Designing a minibinder against a BD-FAE-like protein

A lone tryptophan sat on a loop of the target, in a site otherwise notable for its many arginines. That target was a BD-FAE-like domain-containing protein from Pseudomonadota. All structures and binding outcomes described here were computed, not measured.

Target sequence: MYRHLTSQDAIDREYNPRLLAADMGAVVAGWAERSAETRRTCGHRLRRSFGPTLAEYLHVFPADAPNAPIHVFIHGGYWRAFSADDFSFVAEAGLNRGVTTVVINHDLCPRVRIAEITRQARAALAWVWRNAPDFGGDRRRIVVSGHSAGGHLAGRLLATDWERIYGLPADVIKGALPISGLFDLEPLRWSWLQPVLQLTGDDVAGESPIRRLPSRPVRVIAAVGGLESAEFHRQTSDYADALTAMGSTAEMLDIEGRNHFTVLDDLADPAGPLWLAVERLLNG

Starting binder sequence: MDEFEKAIQAYSMFMQDLHDAFFEALAKIEDEDEREELEDEADEILSEIRIGILHFLYENGINF

Computed backbone of the complex, before any changes:
């Protein structure tokens, strides 16, 4: 199977965060409600297409400050659930702190495979850099965060050769905050997700951030909710350790009292430890 | 995959397709003020559908 996990039930127990989150239902419904309110009340929000497919759109929530720094957020859902529209609430902290938030969308498995989702996330970041002056954003100050599967995508963006592939500065991403992320995809091949994800050995080798580390030093704060499974904690600590071993600046941030879903409240709250981590990355 | 996982997948695919169809059609409207007004109305309708579906799933015995 995978490491000390010797049964399918053992893997699913560690990687299905529903099983450790009695309040998930209220939290997830709350995301949609708060996101609708965020979009209704932000009079200067933008919806823009960044690529050739219908799923390639993003929302910009501009700060009320000129040349504002930019926080790009990538949503979770195991690459098979939700949309950017479920996560506009993440912009609330930045709106209160003079930081422009961009919430990106992407296509979903099994309609596309994870490698195509990575391409779409890369295209979104390139769009943000190229268009930042048009929405008053400072393209020299871009940080990326991502939740769960979006944390995986944040790790994939860090390892992108931005100069060669996109003509962007090599350091276009100032820092990254993967939250409850997935950095080794191997265990998911043995999970309840496999019928939808259809992961191959090549997908694991090519799409696991810990198997495709950045070729240059990066800055990362890798976060995980304190109530999450041992495997989500291990994935986070192993990724931070691997980055540090190759000369990057990386730390682990354990968010006390949060499960896989409630951890996002600390990103949406301008006083929350995840938002403060975004600000640290922007200032560092 | 249990029935909750199937329902969340179906919700996600349905909402993505519906959103994309609405905004693709609205993008053809040349009058910027009319387009923006209709986009806001579409967003409100889609939000009500998202919220309604998610509450139904959670209120009717889908455990978390």
């Amino acid at each position: 199977m995978y490491r000390h996990l010797t049964s399918q039930d053992a893997i699913d127990r560690e990687y299905n965060p529903r099983l450790l989150a009695a309040d998930m239902g209220a939290v997830v419904a709350g995301w949609a409600e708060r996101s609708a309110e965020t979009r209704r009340t932000c009079g200067h929000r933008l919806r823009r297409s960044f690529g050739p497919t219908l799923a390639e759109y993003l929302h910009v929530f501009p700060a009320d400050a000129p040349n504002a720094p930019i926080h790009v957020f990538i949503h979770g859902g195991y690459w098979r659930a939700f949309s950017a529209d479920d996560f506009s609430f993440v912009a609330e902290a930045g709106l209160n702190r003079g930081v422009t938030t961009v919430v990106i969308n992407h296509d979903l498995c099994p309609r596309v495979r994870i490698a195509e989702i990575t391409r779409q996330a890369r295209a979104a970041l390139a769009w943000v850099w190229r268009n930042a002056p048009d929405f008053g954003g400072d393209r020299r100050r871009i940080v990326v965060s991502g939740h769960s599967a979006g944390g995986h995508l944040a790790g994939r963006l860090l390892a992108t050769d931005w100069e060669r592939i996109y003509g962007l500065p090599a350091d276009v991403i100032k820092g990254a905050l993967p939250i409850s992320g997935l950095f080794d995809l191997e265990p998911l091949r043995w999970s309840w997700l496999q019928p939808v994800l259809q992961l191959t050995g090549d997908d694991v080798a090519g799409e696991s951030p810990i198997r495709r580390l950045p070729s240059r030093p990066v800055r990362v704060i890798a976060a995980v909710g304190g109530l999450e499974s041992a495997e989500f904690h291990r994935q986070t600590s192993d990724y931070a350790d691997a980055l540090t071993a190759m000369g990057s600046t990386a730390e682990m941030l354990d968010i006390e009292g949060r499960n896989h879903f409630t951890v996002l409240d600390d990103l949406a709250d301008p006083a929350g430890p995840l938002w403060l981590a975004v600000e640290r990355l922007l200032n560092g | 995959m249990d029935e909750f996982e199937k329902a969340i997948q179906a919700y996600s695919m349905f909402m993505q397709d519906l959103h994309d169809a609405f905004f693709e059609a609205l993008a053809k409207i040349e009058d910027e003020d009319e387009r923006e007004e209709l986009e806001d109305e579409a967003d409100e309708i889609l939000s009500e559908i998202r919220i309604g579906i998610l509450h139904f799933l959670y209120e009717n015995g889908i455990n978390f």

The 64-residue binder laid two helices across the site. Its N-terminus and first helix ran from the target's Trp192, Arg18 and Arg80 toward Arg111 and Arg47. Its second helix passed the target's Asp85 and Asp86 and followed the target helix carrying Gly25, Ala29 and Glu33. Each candidate was made by mutating the best binder so far, called the reference, and was compared with it.

Candidate 1 carried F23W, E24F and R50T, and its predicted affinity fell sharply. The new aromatic side chains on the first helix kept their predecessors' target partners, Arg47 and Leu54. On the second helix, binder Arg50 had formed salt bridges with target Asp85 and Asp86, whereas the short, neutral threonine hardly reached the surface. Losing that charge pairing was a plausible cause, although three simultaneous mutations left the blame uncertain.

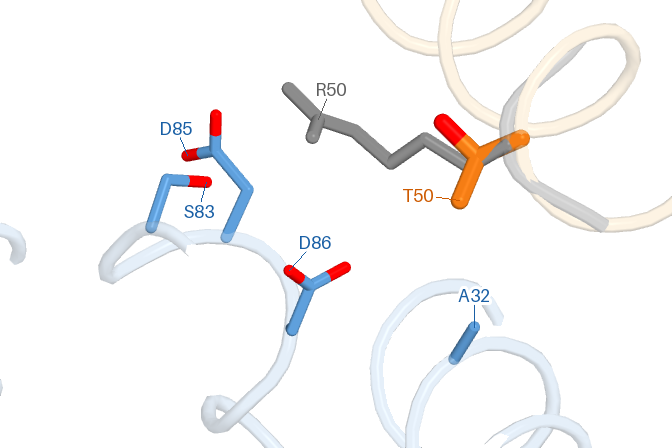
R50T is shown with the old side chain in gray, the new one in orange, and target Ala32, Ser83, Asp85 and Asp86 in blue. Each close-up shows one of several predicted models, with close polar atoms joined by dashes; some don't hold up in repeat predictions, and the text doesn't count them.

Candidate 2, with F23K alone, was predicted to perform like the reference, which was retained. The phenylalanine had rested against target Arg47, while the lysine hydrogen-bonded to target Ser49. New salt bridges also appeared along the binder's second helix. An aromatic ring therefore seemed dispensable at this position.

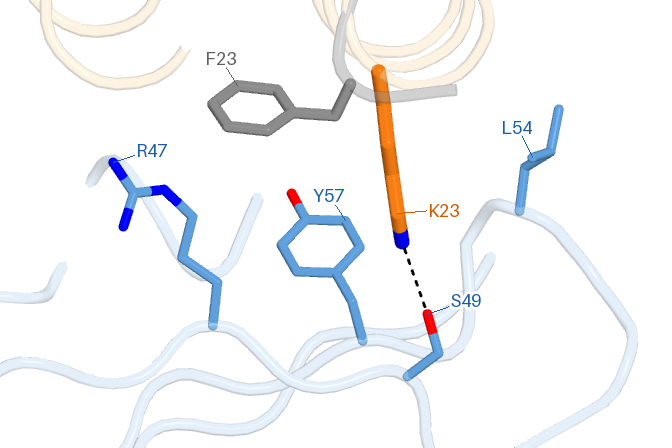
F23K is shown with target Arg47, Ser49, Leu54 and Tyr57.

Candidate 3 introduced Y58A, and the predicted effect on binding was favorable. Near the end of the second helix, the tyrosine had lain against target Gly25 and Val28. Alanine kept the Gly25 contact, and elsewhere binder Ile8 settled against target Phe82. Because glycine has no side chain, a neighboring helix can approach it closely, and a methyl group may have suited that approach better than a bulky ring. This candidate became the reference, carrying Y58A forward.

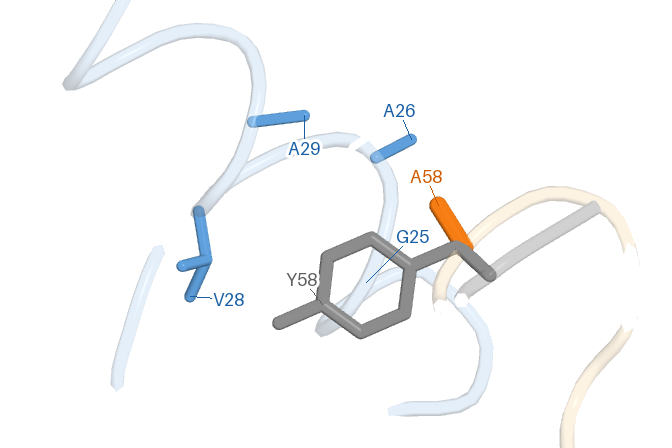
Y58A is shown with target Gly25, Ala26, Val28 and Ala29.

Candidate 4 combined Q16L, H55K and L57M, and predicted affinity went down. On the first helix, leucine nestled against target Leu108 and Arg111, which the glutamine had only grazed. On the second, binder Lys55 formed a salt bridge with target Glu33, and position 57 had no lasting contact before or after. Binder Gln9 lost its hydrogen bond to target Arg80, but the local contacts did not explain the decline.

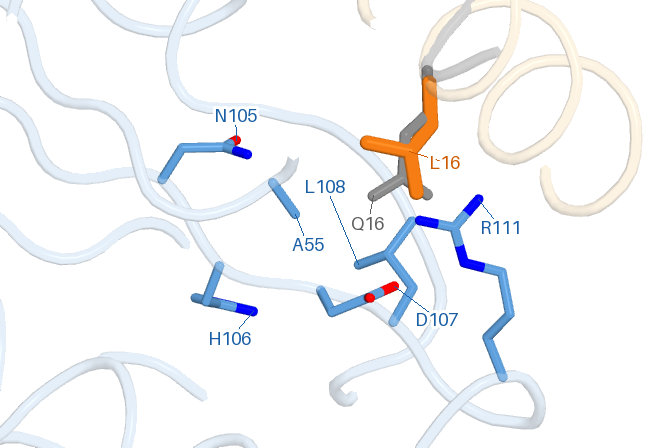
Q16L is shown with target His106, Asp107, Leu108 and Arg111.

Candidate 5 carried H55K alone and was predicted to match the reference, so it was not adopted. The histidine had touched target Ala29 and Glu33 and hydrogen-bonded to the latter. Lysine exchanged those contacts for a salt bridge with the same glutamate, apparently an even trade. This suggested that the previous loss involved Q16L, L57M or the combination.

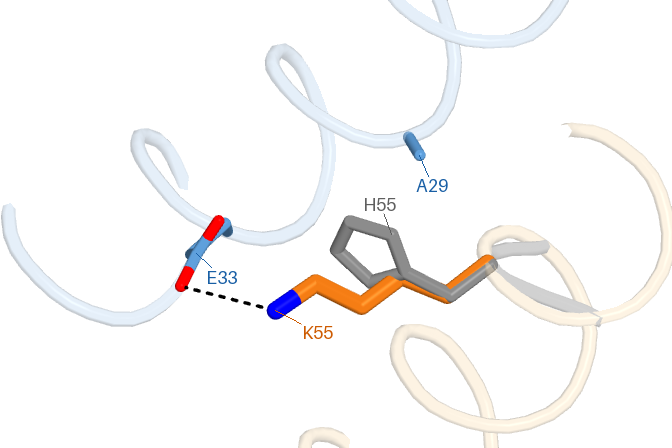
H55K is shown with target Ala29 and Glu33.

Candidate 6 introduced D43E, with an unfavorable effect on predicted binding. The aspartate on the second helix had paired with target Arg39. Glutamate, longer by one methylene group, instead made a salt bridge with target Arg45 and a hydrogen bond to His59, while staying near the like charge of target Asp85. Binder Ile8 also left target Phe82. Preserving the charge had not preserved the partners, though the source of the penalty was unclear.

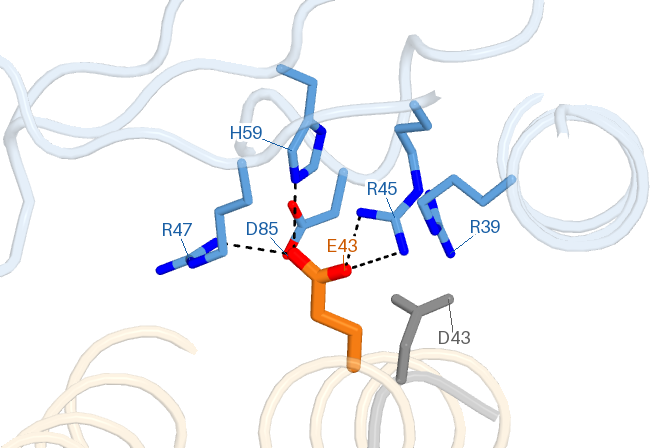
D43E is shown with target Arg39, Arg45, His59 and Asp85.

Candidate 7 carried D40E, D43A and A58G, all on the second helix, and computed affinity dropped steeply. Binder Glu40 maintained the salt bridge to target Arg45, but Ala43 gave up the one to target Arg39, and Gly58 scarcely met target Gly25. Glycine also tends to destabilize helices. Either of the shortened side chains could have contributed.

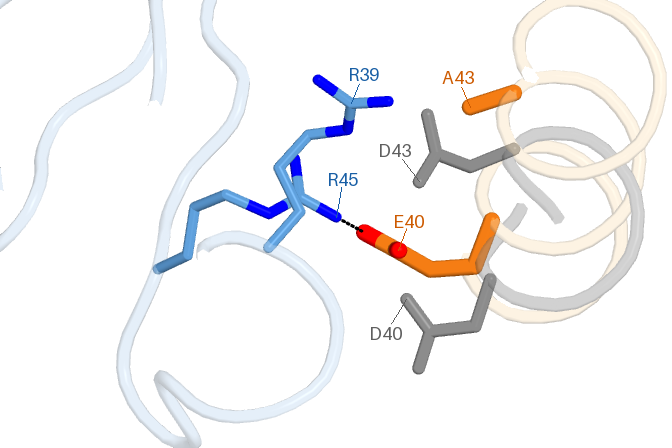
D43A and D40E are shown with target Arg39 and Arg45.

Candidate 8, with H19N, D20L and L54I, was predicted to underperform the reference. Binder position 19 traded packing against target Tyr57 for hydrogen bonds to target Arg47 and Asp85. Binder Leu20 kept the aspartate's contact with target Leu54 and added Ala55 and Tyr57. The binder's own position 54 stayed against target Val28 and Ala29. Contacts with target Phe82 and Val196 were lost farther away, so the local gains may have come at the expense of overall fit.

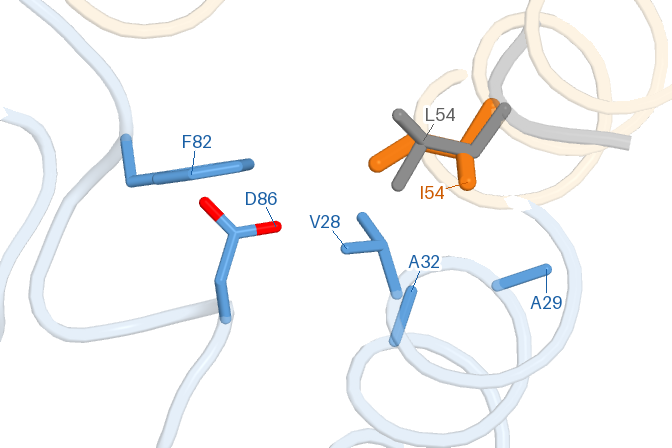
The binder's L54I is shown with target Val28, Ala29 and Ala32.

Candidate 9 combined D2R, S12F and D17Q, and the modelled effect on binding was unfavorable. Binder Asp2 and Asp17 had paired with target Arg18 and Arg111, respectively, and neither replacement kept its salt bridge. Binder Phe12 lay against target Ala81 and Phe82, but lacked the hydroxyl that had bonded to the latter's backbone. Removing two acids from an arginine-rich interface was a reasonable, though unproven, explanation.

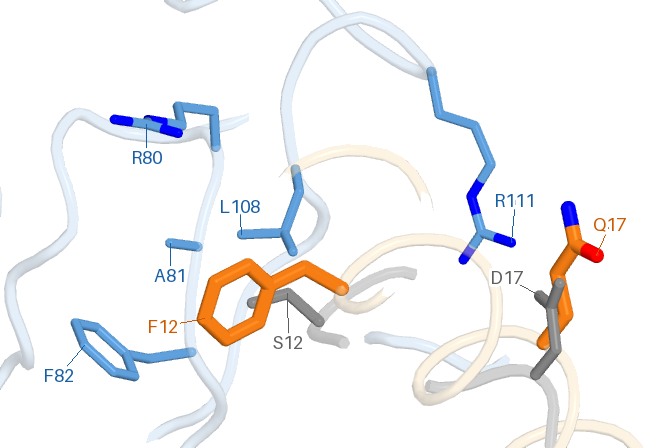
S12F and D17Q are shown with target Ala81, Phe82, Leu108 and Arg111.

Candidate 10 carried D2S, and predicted affinity declined. In the binder's N-terminal loop, the salt bridge to target Arg18 became a hydrogen bond. Binder Met1 also slipped off target Val196, and binder Gln9 lost its bond to target Arg80. As a single mutation, this was more direct evidence that a negative charge helped hold this end of the reference in place.

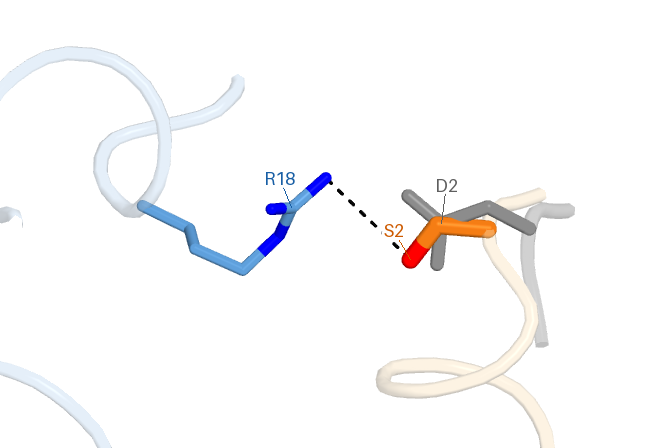
D2S is shown with target Arg18.

Candidate 11, with E5F, was predicted to bind less well than the reference. Early in the first helix, the glutamate had bridged target Arg18 and Arg80. Phenylalanine lay against both, along with target Asn16, and the backbone hydrogen bond to target Arg80 survived. Binder Met1, however, lost target Trp192 and Val196. Packing against the arginines appeared to be a poor substitute for balancing their charge.

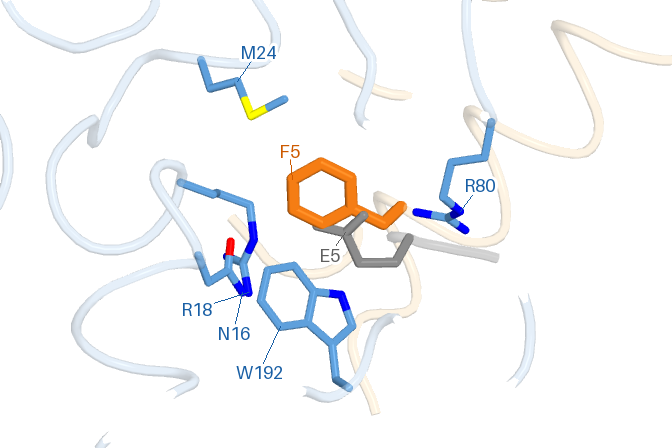
E5F is shown with target Asn16, Arg18, Arg80 and Trp192.

Candidate 12 introduced Y11I, and its computed effect on binding was unfavorable. The tyrosine had reached from the first helix to hydrogen-bond with target Asp86. Isoleucine, shorter and without a hydroxyl, found no stable partner, and hydrogen bonds to target Arg80 were lost elsewhere. Both reach and a donor group probably mattered here.

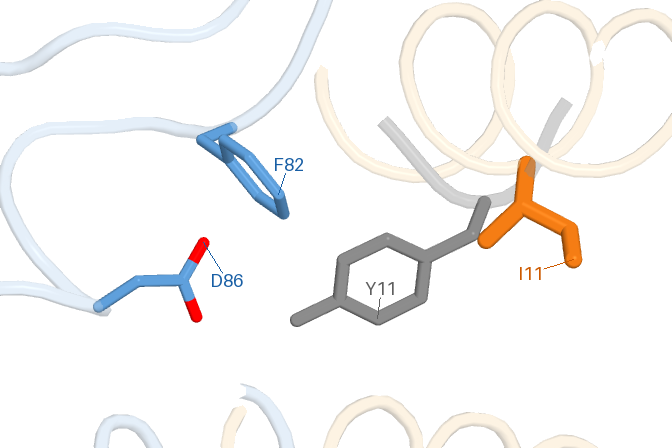
Y11I is shown with target Phe82 and Asp86.

Candidate 13 combined H19Y, E24W and N63E, and predicted affinity fell far below that of the reference. Binder Tyr19 stayed on target Tyr57 and added a hydrogen bond to target Asp85, while binder Trp24 remained on target Leu54. In the C-terminal loop, the previously unengaged position 63 just brushed target Arg18 and Ala22. Binder Arg50 lost its salt bridge to target Asp85, so the tyrosine may have competed for that partner, although its effect was not isolated.

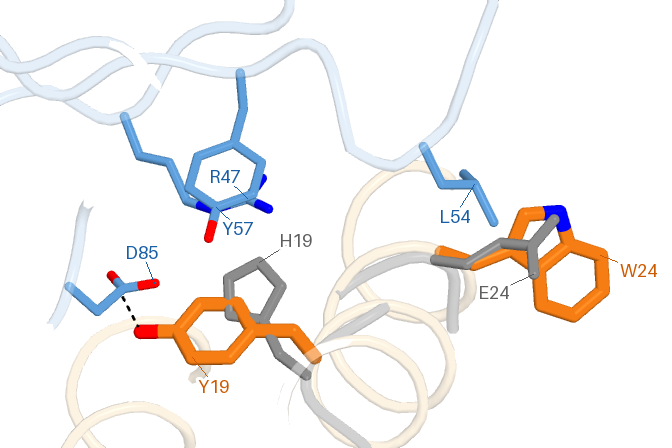
H19Y and E24W are shown with target Arg47, Leu54, Tyr57 and Asp85.

Candidate 14, with I8E, F23L and A58H, was predicted to underperform the reference by a wide margin. Binder position 8 exchanged nonpolar contact with target Phe82 for salt bridges to target Arg18 and Arg80, while binder Asp2 lost its own bridge to Arg18. Binder Leu23 touched target Arg47 and Tyr57, and His58 touched target Gly25 and Ala26. Competition between acids or renewed bulk at position 58 might have outweighed the new contacts.

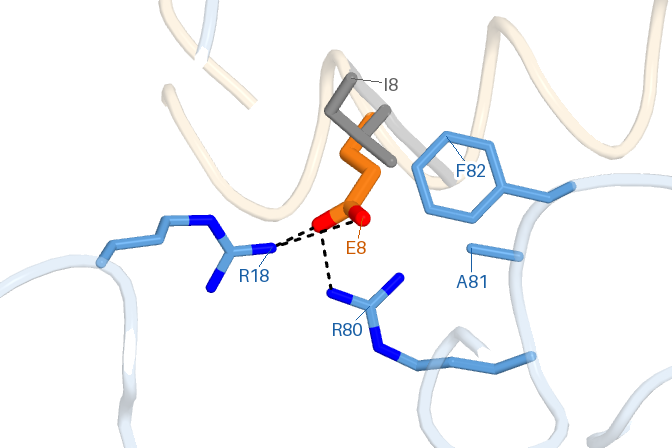
I8E is shown with target Arg18, Arg80, Ala81 and Phe82.

Candidate 15 carried E5M, F23I and R50Y, with a strongly unfavorable effect on predicted binding. Binder position 5 moved from target Arg18 and Arg80 to Met24 and Phe82, and binder Ile23 only skimmed target Arg47. Binder Tyr50 hydrogen-bonded to target Asp86 but gave up the salt bridge to Asp85, and binder Tyr11 lost its bond to Asp86. The result was consistent with the earlier candidates that removed charge at positions 5 and 50.

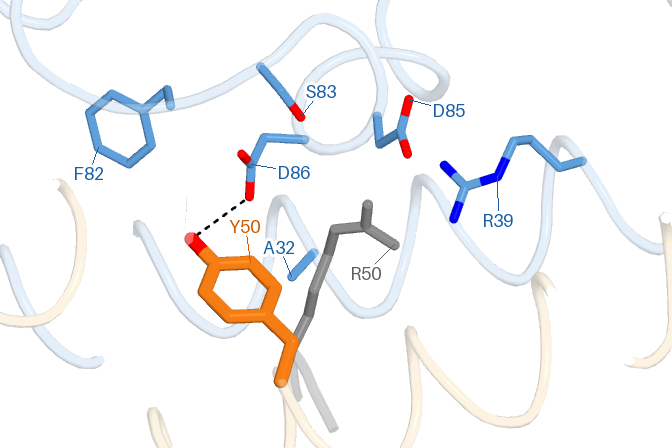
R50Y is shown with target Ala32, Arg39, Asp85 and Asp86.

Candidate 16 combined F4N, D43E and N63G, and predicted affinity went up. Binder Asn4 kept the phenylalanine's contact with target Arg18 but released Met24. Binder Glu43 left target Arg39 for a salt bridge with Arg47 and a hydrogen bond to His59, and binder Gly63 lightly touched target Arg18 and Met24. Binder Glu5 gained packing and a hydrogen bond with target Trp192, although both it and Asp2 lost their bridges to target Arg18. Since D43E alone had been unfavorable, the gain presumably depended on one or both of its companions, perhaps through a repositioning of the binder's ends. All three mutations were kept.

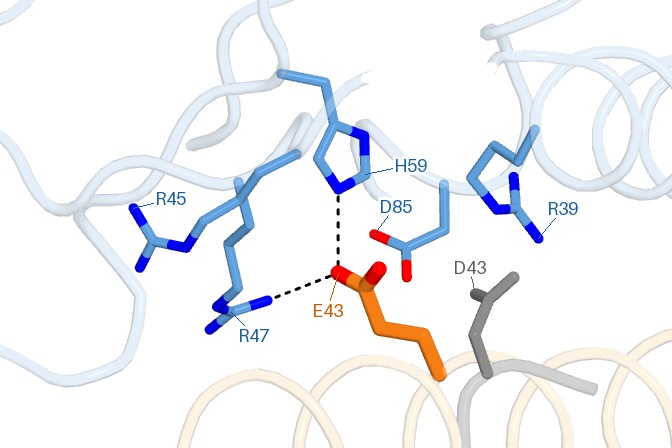
D43E is shown with target Arg39, Arg47, His59 and Asp85.

This candidate was the best overall. With F4N, D43E, Y58A and N63G, it was predicted to bind far better than the starting design, and its interface was modelled with confidence.

Final binder sequence: MDENEKAIQAYSMFMQDLHDAFFEALAKIEDEDEREELEDEAEEILSEIRIGILHFLAENGIGF

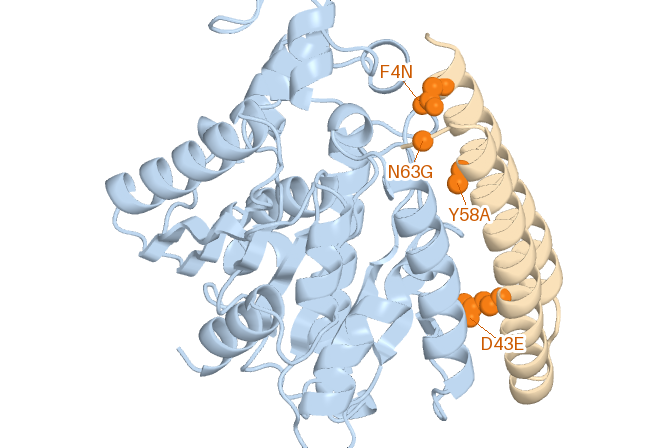
The final complex is shown with the target in pale blue, the binder in pale orange, and the side chains that differ from the start as orange spheres.

Taken together, the predictions favored well-placed charges and hydrogen bonds. On the binder's first helix, they favored glutamate at position 5, facing target Arg80 and Trp192, and tyrosine over isoleucine at position 11. Aspartate did better than serine at position 2, although neither its salt bridge nor the Tyr11 hydrogen bond persisted in the final model. On the second helix, the better designs held arginine at position 50 beside target Asp85 and Asp86, and an acid at position 43, whose preferred length depended on other mutations. Binder Ile51 and Leu54 supplied nonpolar packing along the target helix, with a small alanine favored at position 58 opposite target Gly25. Binder Phe64 ended up against target Val28, Ala81 and Phe82, while positions 23 and 55 each tolerated lysine.

The predictions disfavored replacing the acids at positions 2 and 5 with neutral residues. On the less certain evidence of combined mutations, they also argued against removing Arg50, stripping the acid from position 43, adding an acid at position 8, and placing glycine or histidine at position 58.